# Mutating a nanobody against acylphosphatase

The target was acylphosphatase from Alphaproteobacteria: MSETRRVFRITVRGRVQGVGFRAFVAREAGRLALAGWARNCDDGAVEIVAAGPQGALQALVEAARRGPPAGRVDDLRAEETNEAALVERRGDLEF

The starting nanobody, numbered sequentially along its chain, was: QWQLVESGGGLVQAGGSLRLSCTASGFTISDFPMGWYRQTAGNEREWVAWIAADGVAYYADSVKGRFTISRDNAKNTVYLQMNSLKPEDTAVYYCAAVSPRRGRSFNRIYWGQGTPVTVSS

The two are predicted to dock like this:
């Protein structure tokens, strides 16, 4: 039995820009076999859209909550969305 | 021809332990992220644990501290050590492998046939 892949939008706030956050997410997403992108938002947040198995997506959320050593995550919101979010091409770092 | 075969399920009393095994054939797991899921009748499969190719493990909140996922690439096998079992852990447990990404292509998930676990009170 196969499972339809899911898509998460993850928004992370705190000291998350300029600290290697998007590169960290791309490395974690690669480790988890997820496809998607990450971008720096004008309001200082990092936005991530990732697609894959539910378990891998939940693992990415946990990794993002920790973040890279130079960062500090003050807030993280994750919500399920759909394939349209992937094709929005908002990302400045694809994975 | 790719197969995943789970074993180690059975009946156990609450508070007890079981170790599930998942052995792959037709491919080597060394480059594959692997995971465990579980399913009760009438529900979608629920993610339990995930292990990356490099051995980093991730867990659902409901099993953190009680379950440990590990991999033995030499034996082409992934394990789930389940301790402090509760009746709500009763389910059919499925092993999964996720194919490595190729460009922007979607990953495929390969599933085993499942091994039933019953935790009695």
């Amino acid at each position: 039995m196969s499972e339809t892949r899911r898509v998460f939008r993850i928004t992370v706030r705190g000291r998350v820009q300029g600290v290697g956050f998007r590169a960290f997410v791309a490395r974690e997403a690669g480790r988890l076999a997820l496809a998607g992108w990450a971008r720096n938002c004008d309001d200082g947040a990092v936005e991530i859209v990732a697609a894959g198995p539910q378990g891998a997506l939940q693992a990415l959320v946990e990794a993002a909550r920790r973040g890279p050593p130079a960062g500090r995550v003050d807030d993280l919101r994750a919500e399920e969305t759909n394939e349209a979010a992937l094709v929005e091409r908002r990302g400045d770092l694809e994975f | 021809q790719w197969q995943l075969v789970e074993s180690g399920g059975g009946l156990v009393q609450a508070g007890g332990s079981l170790r599930l095994s998942c052995t792959a054939s037709g491919f080597t797991i060394s480059d594959f992220p692997m995971g465990w899921y579980r399913q009760t009748a009438g529900n979608e499969r629920e993610w339990v644990a995930w292990i990356a190719a490099d051995g980093v493990a991730y867990y659902a909140d409901s099993v953190k501290g009680r379950f440990t996922i590990s991999r033995d690439n030499a034996k082409n096998t992934v394990y789930l050590q389940m301790n402090s079992l509760k009746p709500e852990d009763t389910a059919v447990y499925y092993c999964a492998a996720v194919s490595p990404r190729r460009g922007r292509s979607f990953n495929r998930i390969y599933w085993g046939q499942g091994t039933p676990v019953t935790v009695s009170s």

All structures and effects on binding were computed rather than measured, and may be mistaken.

1. The first design introduced P33A/A53I/S105F, one mutation in each CDR. The starting nanobody had no reliable placement on the target, so the old residues' contacts were unknown. The combination was predicted to be advantageous and became the incumbent. Binder A33 rested on target L32, while I53 lay against target R31 and formed a hydrogen bond with it, backbone to backbone. F105 contacted target G36, W37, L86 and E94, and its backbone bonded to target R5. Added nonpolar surface probably helped seat the loops, though no single mutation could be credited.

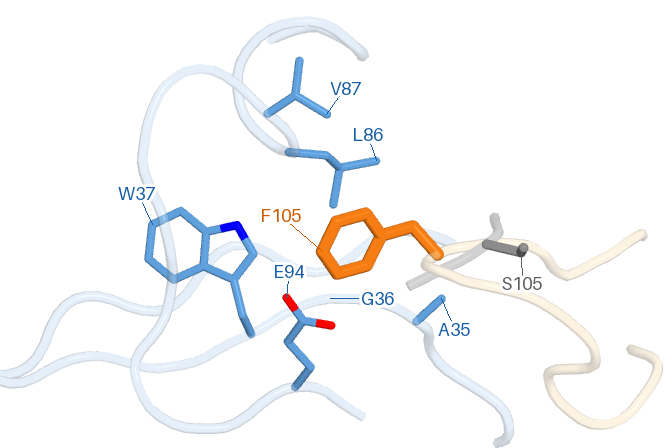
S105F near target W37, L86 and E94, with the old binder overlaid on the new pose: old side chain gray, new one orange, target residues blue. Throughout, dashed lines are the polar contacts of just the one model drawn; the text follows the consensus of the predictions, so the two can differ.

2. A33Q/F106E/I109K changed CDR1 and CDR3. Binder A33 had touched target L32, F106 had grazed target R5 and A35, and I109 had leaned on target R5 and P53. The design was computed to be strongly unfavorable and was dropped. No dependable complex emerged. Glutamine may have crowded the target leucine, or lysine may have been repelled by the target arginine.

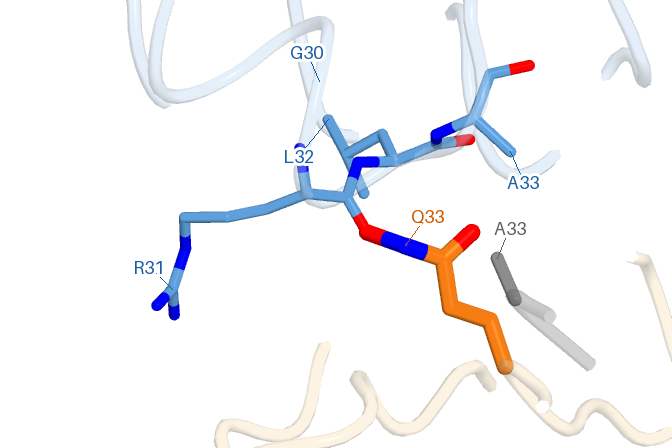
A33Q beside target R31, L32 and A33.

3. Next came P100A/N107L in CDR3. P100 had no lasting target contact, whereas N107 hydrogen-bonded to target R5 and the backbone of target A33 and A51. Predicted to be severely damaging, the pair was discarded. The binder's placement became uncertain. Removing proline may have loosened the loop, but this design could not separate that effect from the change at 107.

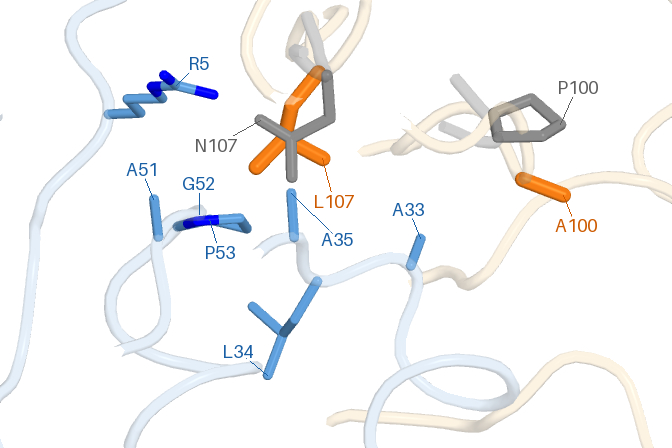
P100A/N107L with target R5, A33, A35 and A51.

4. I53Y/D54Y/Y58A altered CDR2. All three old residues met target R31: I53 through packing and a backbone bond, D54 through packing and a salt bridge, and Y58 through a hydrogen bond. Y58 also covered target L32 and A59. The result was computed to be highly unfavorable, and the incumbent stayed. No clear binding mode remained, plausibly because the target arginine lost two polar partners at once.

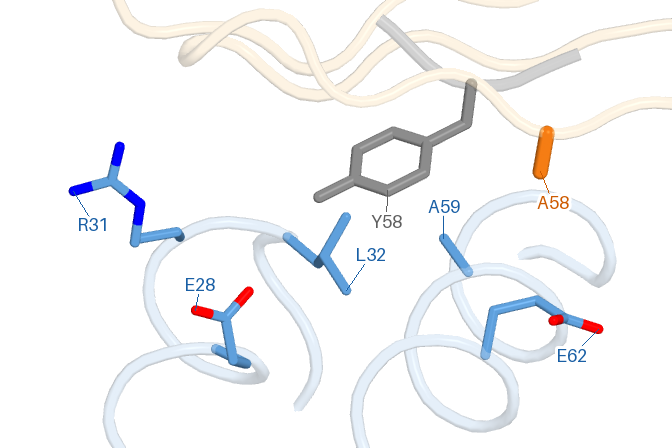
Y58A facing target R31, L32 and A59.

5. S99W replaced a CDR3 serine that only brushed target A33. This single mutation was predicted to be very damaging and was not kept. The nanobody no longer settled convincingly on the target. Losing so faint a contact hardly explained this, although the rigid indole might have disturbed the loop's shape.

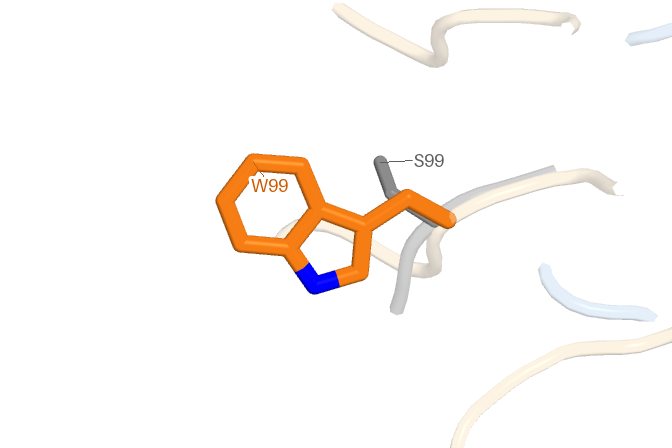
S99W, with no target residue close enough to be drawn.

6. F106R/R108L changed two CDR3 residues. F106 had skimmed target R5 and A35, and R108 had no consistent partner. The pair was predicted to be tolerated, with essentially no change, so the incumbent remained. R106 kept the same faint contacts, L108 grazed target E3, and framework E44 gained a salt bridge to target R6. That new ion pair evidently was not enough to improve the design as a whole.

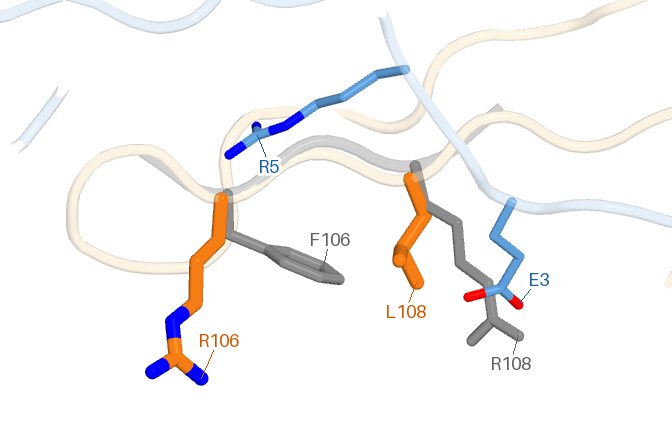
F106R/R108L near target E3 and R5.

7. N107L/I109S replaced the asparagine bonded to target R5, A33 and A51, and the isoleucine lying against target R5 and P53. The design was computed to be favorable and took over as incumbent. L107 nestled against target A33, L34 and A35, while S109 made no stable contact. Binder W50 gained a hydrogen bond to the backbone of target L32 and F105 reached target A35, although binder A33 eased off target L32. Nonpolar packing apparently could replace the polar network. Since design 3 also contained N107L, either P100A was the liability there or leucine needed I109S alongside it.

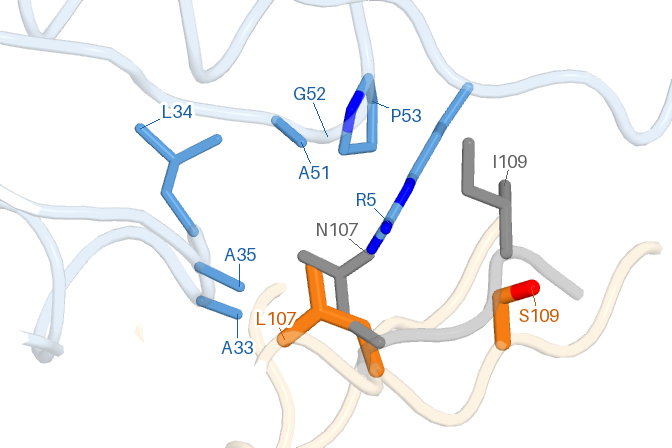
N107L/I109S with target R5, A33, L34, A35 and P53.

8. In Y58V/R104G, the old tyrosine had bonded to target R31 and covered target L32 and A59. R104, in CDR3, had formed a salt bridge with target E94 while sitting near the like charge of target R90. The mutations were predicted to be strongly damaging and were rejected. No trustworthy pose was found. Valine probably lacked tyrosine's reach, and glycine both removed a charge pair and may have slackened the loop.

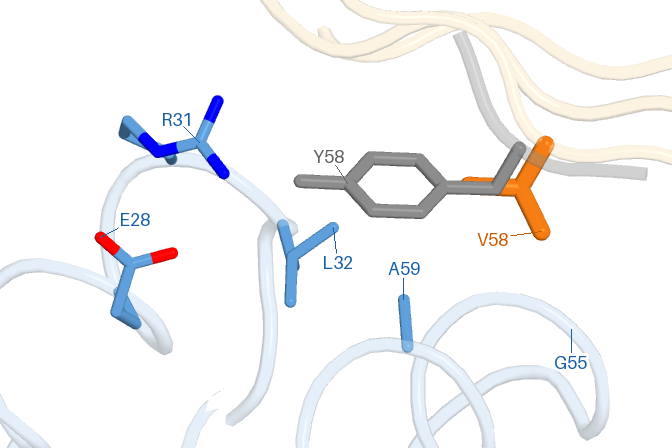
Y58V beside target R31, L32 and A59.

9. S99R lengthened the side chain that lightly touched target A33 and gave it a positive charge. It was computed to be markedly unfavorable, leaving the incumbent in place. The complex became ill-defined, for reasons the contacts did not reveal. One possibility was repulsion within a CDR3 already rich in arginine, including nearby R101.

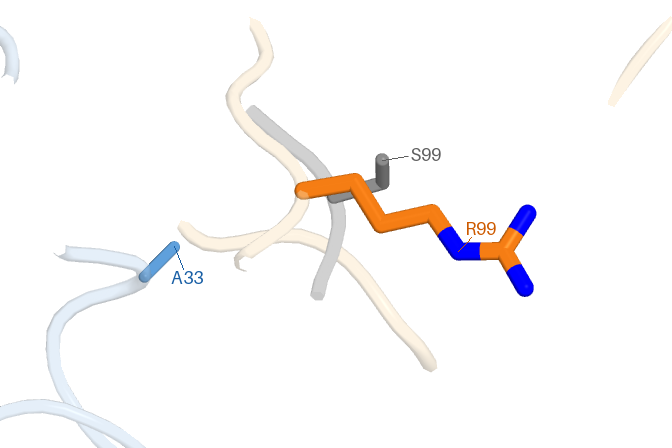
S99R shown with target A33.

10. D54A/S99T/L107T spanned two loops. D54 had paired with target R31, S99 had brushed target A33, and L107 had lain along target A33, L34 and A35. The trio was predicted to be severely damaging and was set aside. With no reliable structure to inspect, the likeliest causes were the missing salt bridge and the smaller nonpolar surface at 107.

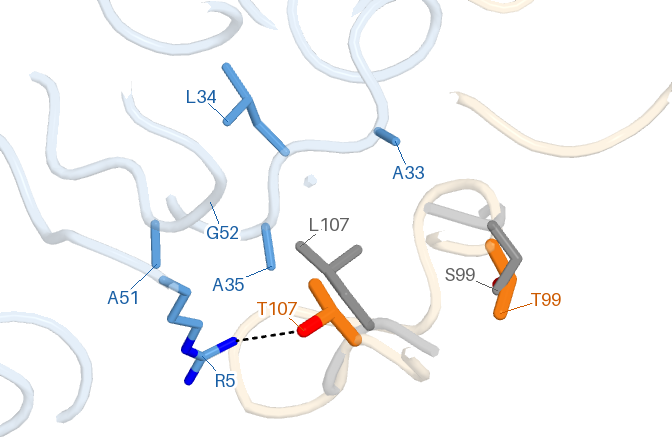
S99T/L107T near target A33, L34 and A35.

11. I53F/Y58F put two phenylalanines into CDR2. I53 had shared a backbone hydrogen bond with target R31, and Y58 had bonded to that arginine while touching target L32 and A59. This design was computed to be highly unfavorable and went no further. Its placement was unresolved. The tyrosine hydroxyl may have mattered, or a ring at 53 may have fitted poorly; both readings also suited design 4.

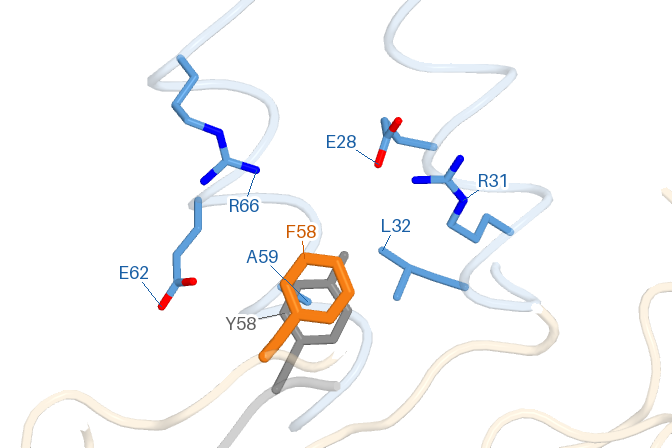
Y58F with target E28, R31, L32 and A59.

12. A33Y/S99W enlarged two small residues. Binder A33 had only glancing contact with target R31, L32 and A33, as did S99 with target A33. The pair was predicted to be very damaging, and the incumbent held. No credible pose resulted. S99W had behaved similarly alone, so little could be inferred about the tyrosine.

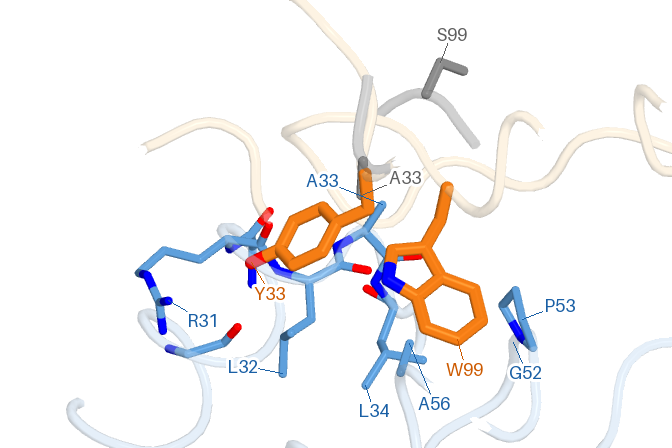
A33Y/S99W near target R31, L32, A33 and P53.

13. M34L/S99R/R101I combined one CDR1 mutation with two in CDR3. M34 had no persistent target contact and S99 grazed target A33. R101 lay against target A35 and F95, bonding to the latter's backbone. Predicted to be advantageous, this design became the incumbent. Neither binder L34 nor I101 engaged the target steadily, and R99 merely skimmed target A33. However, binder A33 regained target L32, and P100 settled onto target A33. Given design 9, removing R101 perhaps let the loop accept a charge at 99, though M34L could also have contributed.

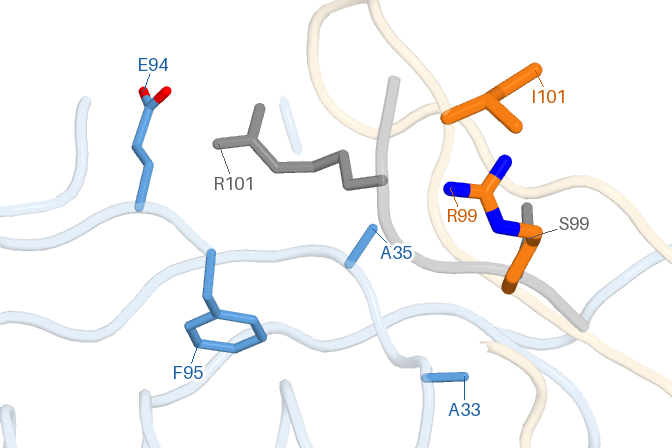
S99R/R101I with target A33, A35, E94 and F95.

14. Y58Q/L107T exchanged the tyrosine contacting target R31, L32 and A59, and the leucine resting on target L34 and A35. The outcome was computed to be strongly unfavorable, and neither mutation was retained. The binder could not be placed reliably. Both replacements could form hydrogen bonds, but they probably offered too little hydrophobic surface for these leucine and alanine patches.

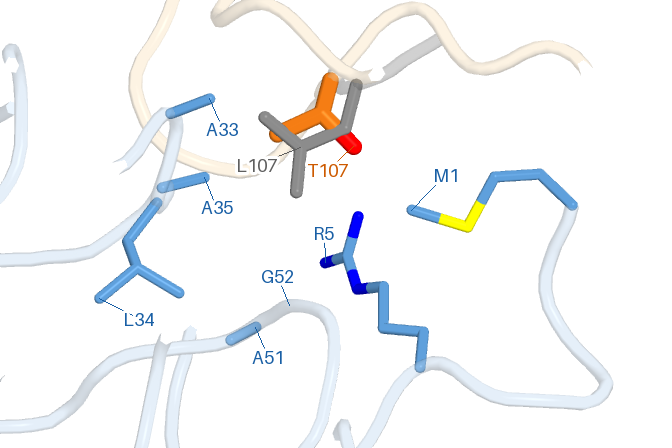
L107T beside target R5, L34 and A35.

15. D54S/V56A/F105L trimmed three side chains. D54 and V56 had pressed against target R31, with D54 supplying the salt bridge. F105 had spanned target A35, G36, W37, L86 and E94. The design was predicted to be heavily damaging and was abandoned. No well-defined complex remained, perhaps because CDR2 and CDR3 both lost contact area at once.

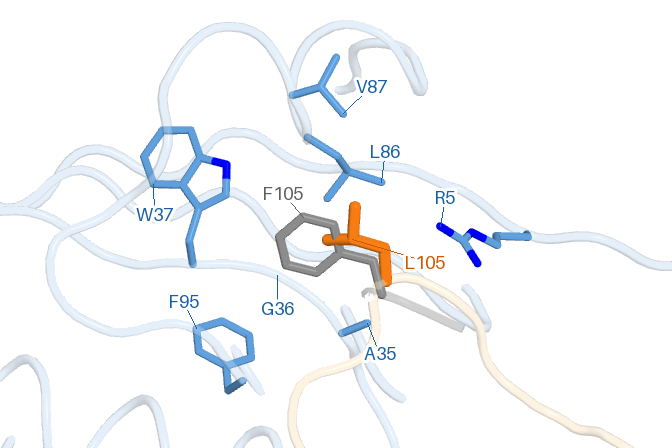
F105L among target A35, G36, W37 and L86.

16. W50L/D54K/F106D came next. W50, in CDR2, had bonded to the backbone of target L32 and covered target P53, G55 and A56. D54 had paired with target R31, and F106 had grazed target R5. Computed to be very unfavorable, the design was not adopted. L50 touched target L32 and A56 without the hydrogen bond, and D106 still only grazed target R5. K54 had no steady partner, while I53 and V56 lost their packing against target R31. Charge reversal plausibly pushed that arginine away from CDR2, compounding the loss of the indole.

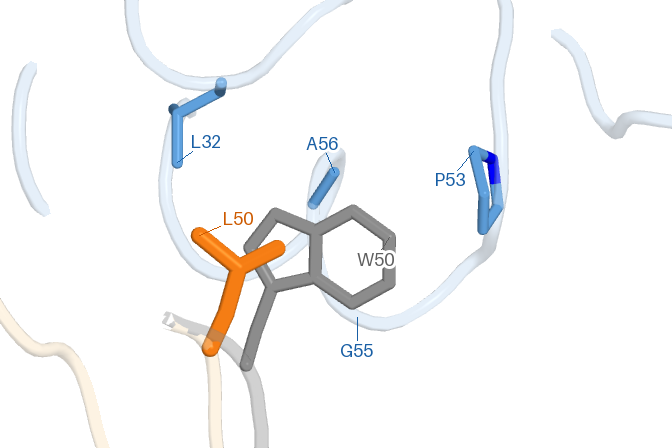
W50L facing target L32, P53, G55 and A56.

17. W50P/I53N/V98L changed the same tryptophan, with its contacts to target L32, P53, G55 and A56. I53 had held target R31, and V98, in CDR3, had touched target A33 and P53. The set was predicted to be severely damaging and was discarded. The pose became indeterminate. Proline could supply neither the indole's broad face nor its hydrogen bond, a likely cost that could not be separated from the other mutations.

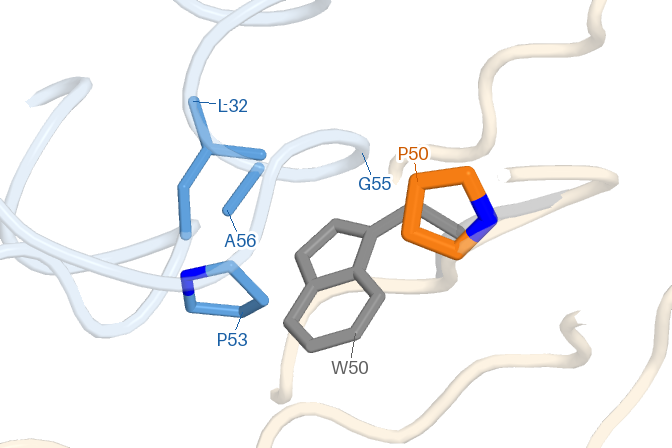
W50P near target L32, P53, G55 and A56.

18. F106R alone replaced a phenylalanine in faint contact with target R5. It was computed to be favorable and gave the new incumbent. R106 only brushed target R5 and A35. Elsewhere, framework Y94 gained contact with target M1, and L107 lost contact with target L34. These shifts did not clearly explain the gain, though a charged residue may have suited this marginal position. Design 6 had shown no benefit, but it included R108L and had a different background.

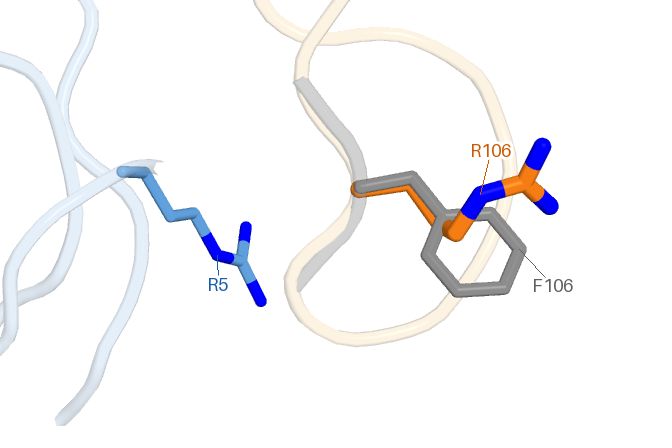
F106R beside target R5.

Design 18 was the best overall, carrying P33A/M34L/A53I/S99R/R101I/S105F/F106R/N107L/I109S. It was predicted to be strongly advantageous relative to the start, and its interface was modelled with confidence.

Its sequence was: QWQLVESGGGLVQAGGSLRLSCTASGFTISDFALGWYRQTAGNEREWVAWIAIDGVAYYADSVKGRFTISRDNAKNTVYLQMNSLKPEDTAVYYCAAVRPIRGRFRLRSYWGQGTPVTVSS

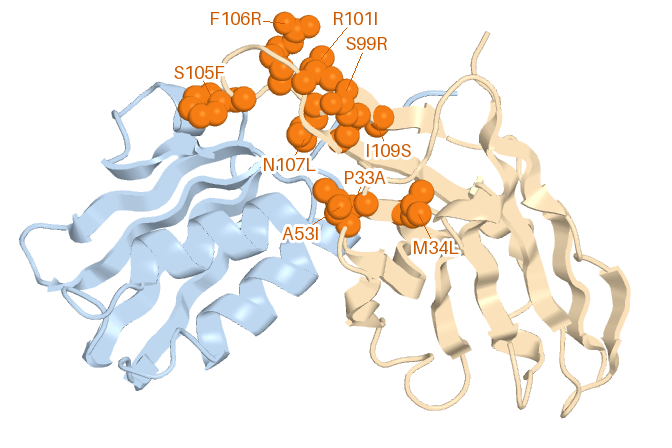
The final complex, with the target pale blue, the binder pale orange and side chains that differ from the start as orange spheres.

The predictions favored a binder that surrounded the helical target residues R31 and L32 with CDR2. That meant an acidic D54, nonpolar I53 and V56, and aromatic hydrogen-bonding residues at W50 and Y58, with a small A33 in CDR1 alongside. In CDR3 they favored an aromatic F105 against target G36, W37 and L86, a hydrophobic L107 on target A35, and compact V98 and P100 on target A33, while R104 paired with target E94. The framework added contacts never tested by mutation, including R45 with target E3, and Y37 and W47 with target G55.

Most mutations came in groups, so individual preferences remained inferences. Arginine was favored at binder position 106 in the final background, and at 99 only together with M34L/R101I. The predictions argued against designs that removed or reversed the charge at 54, replaced W50 or Y58, shrank F105, or placed threonine at 107 or tryptophan at 99.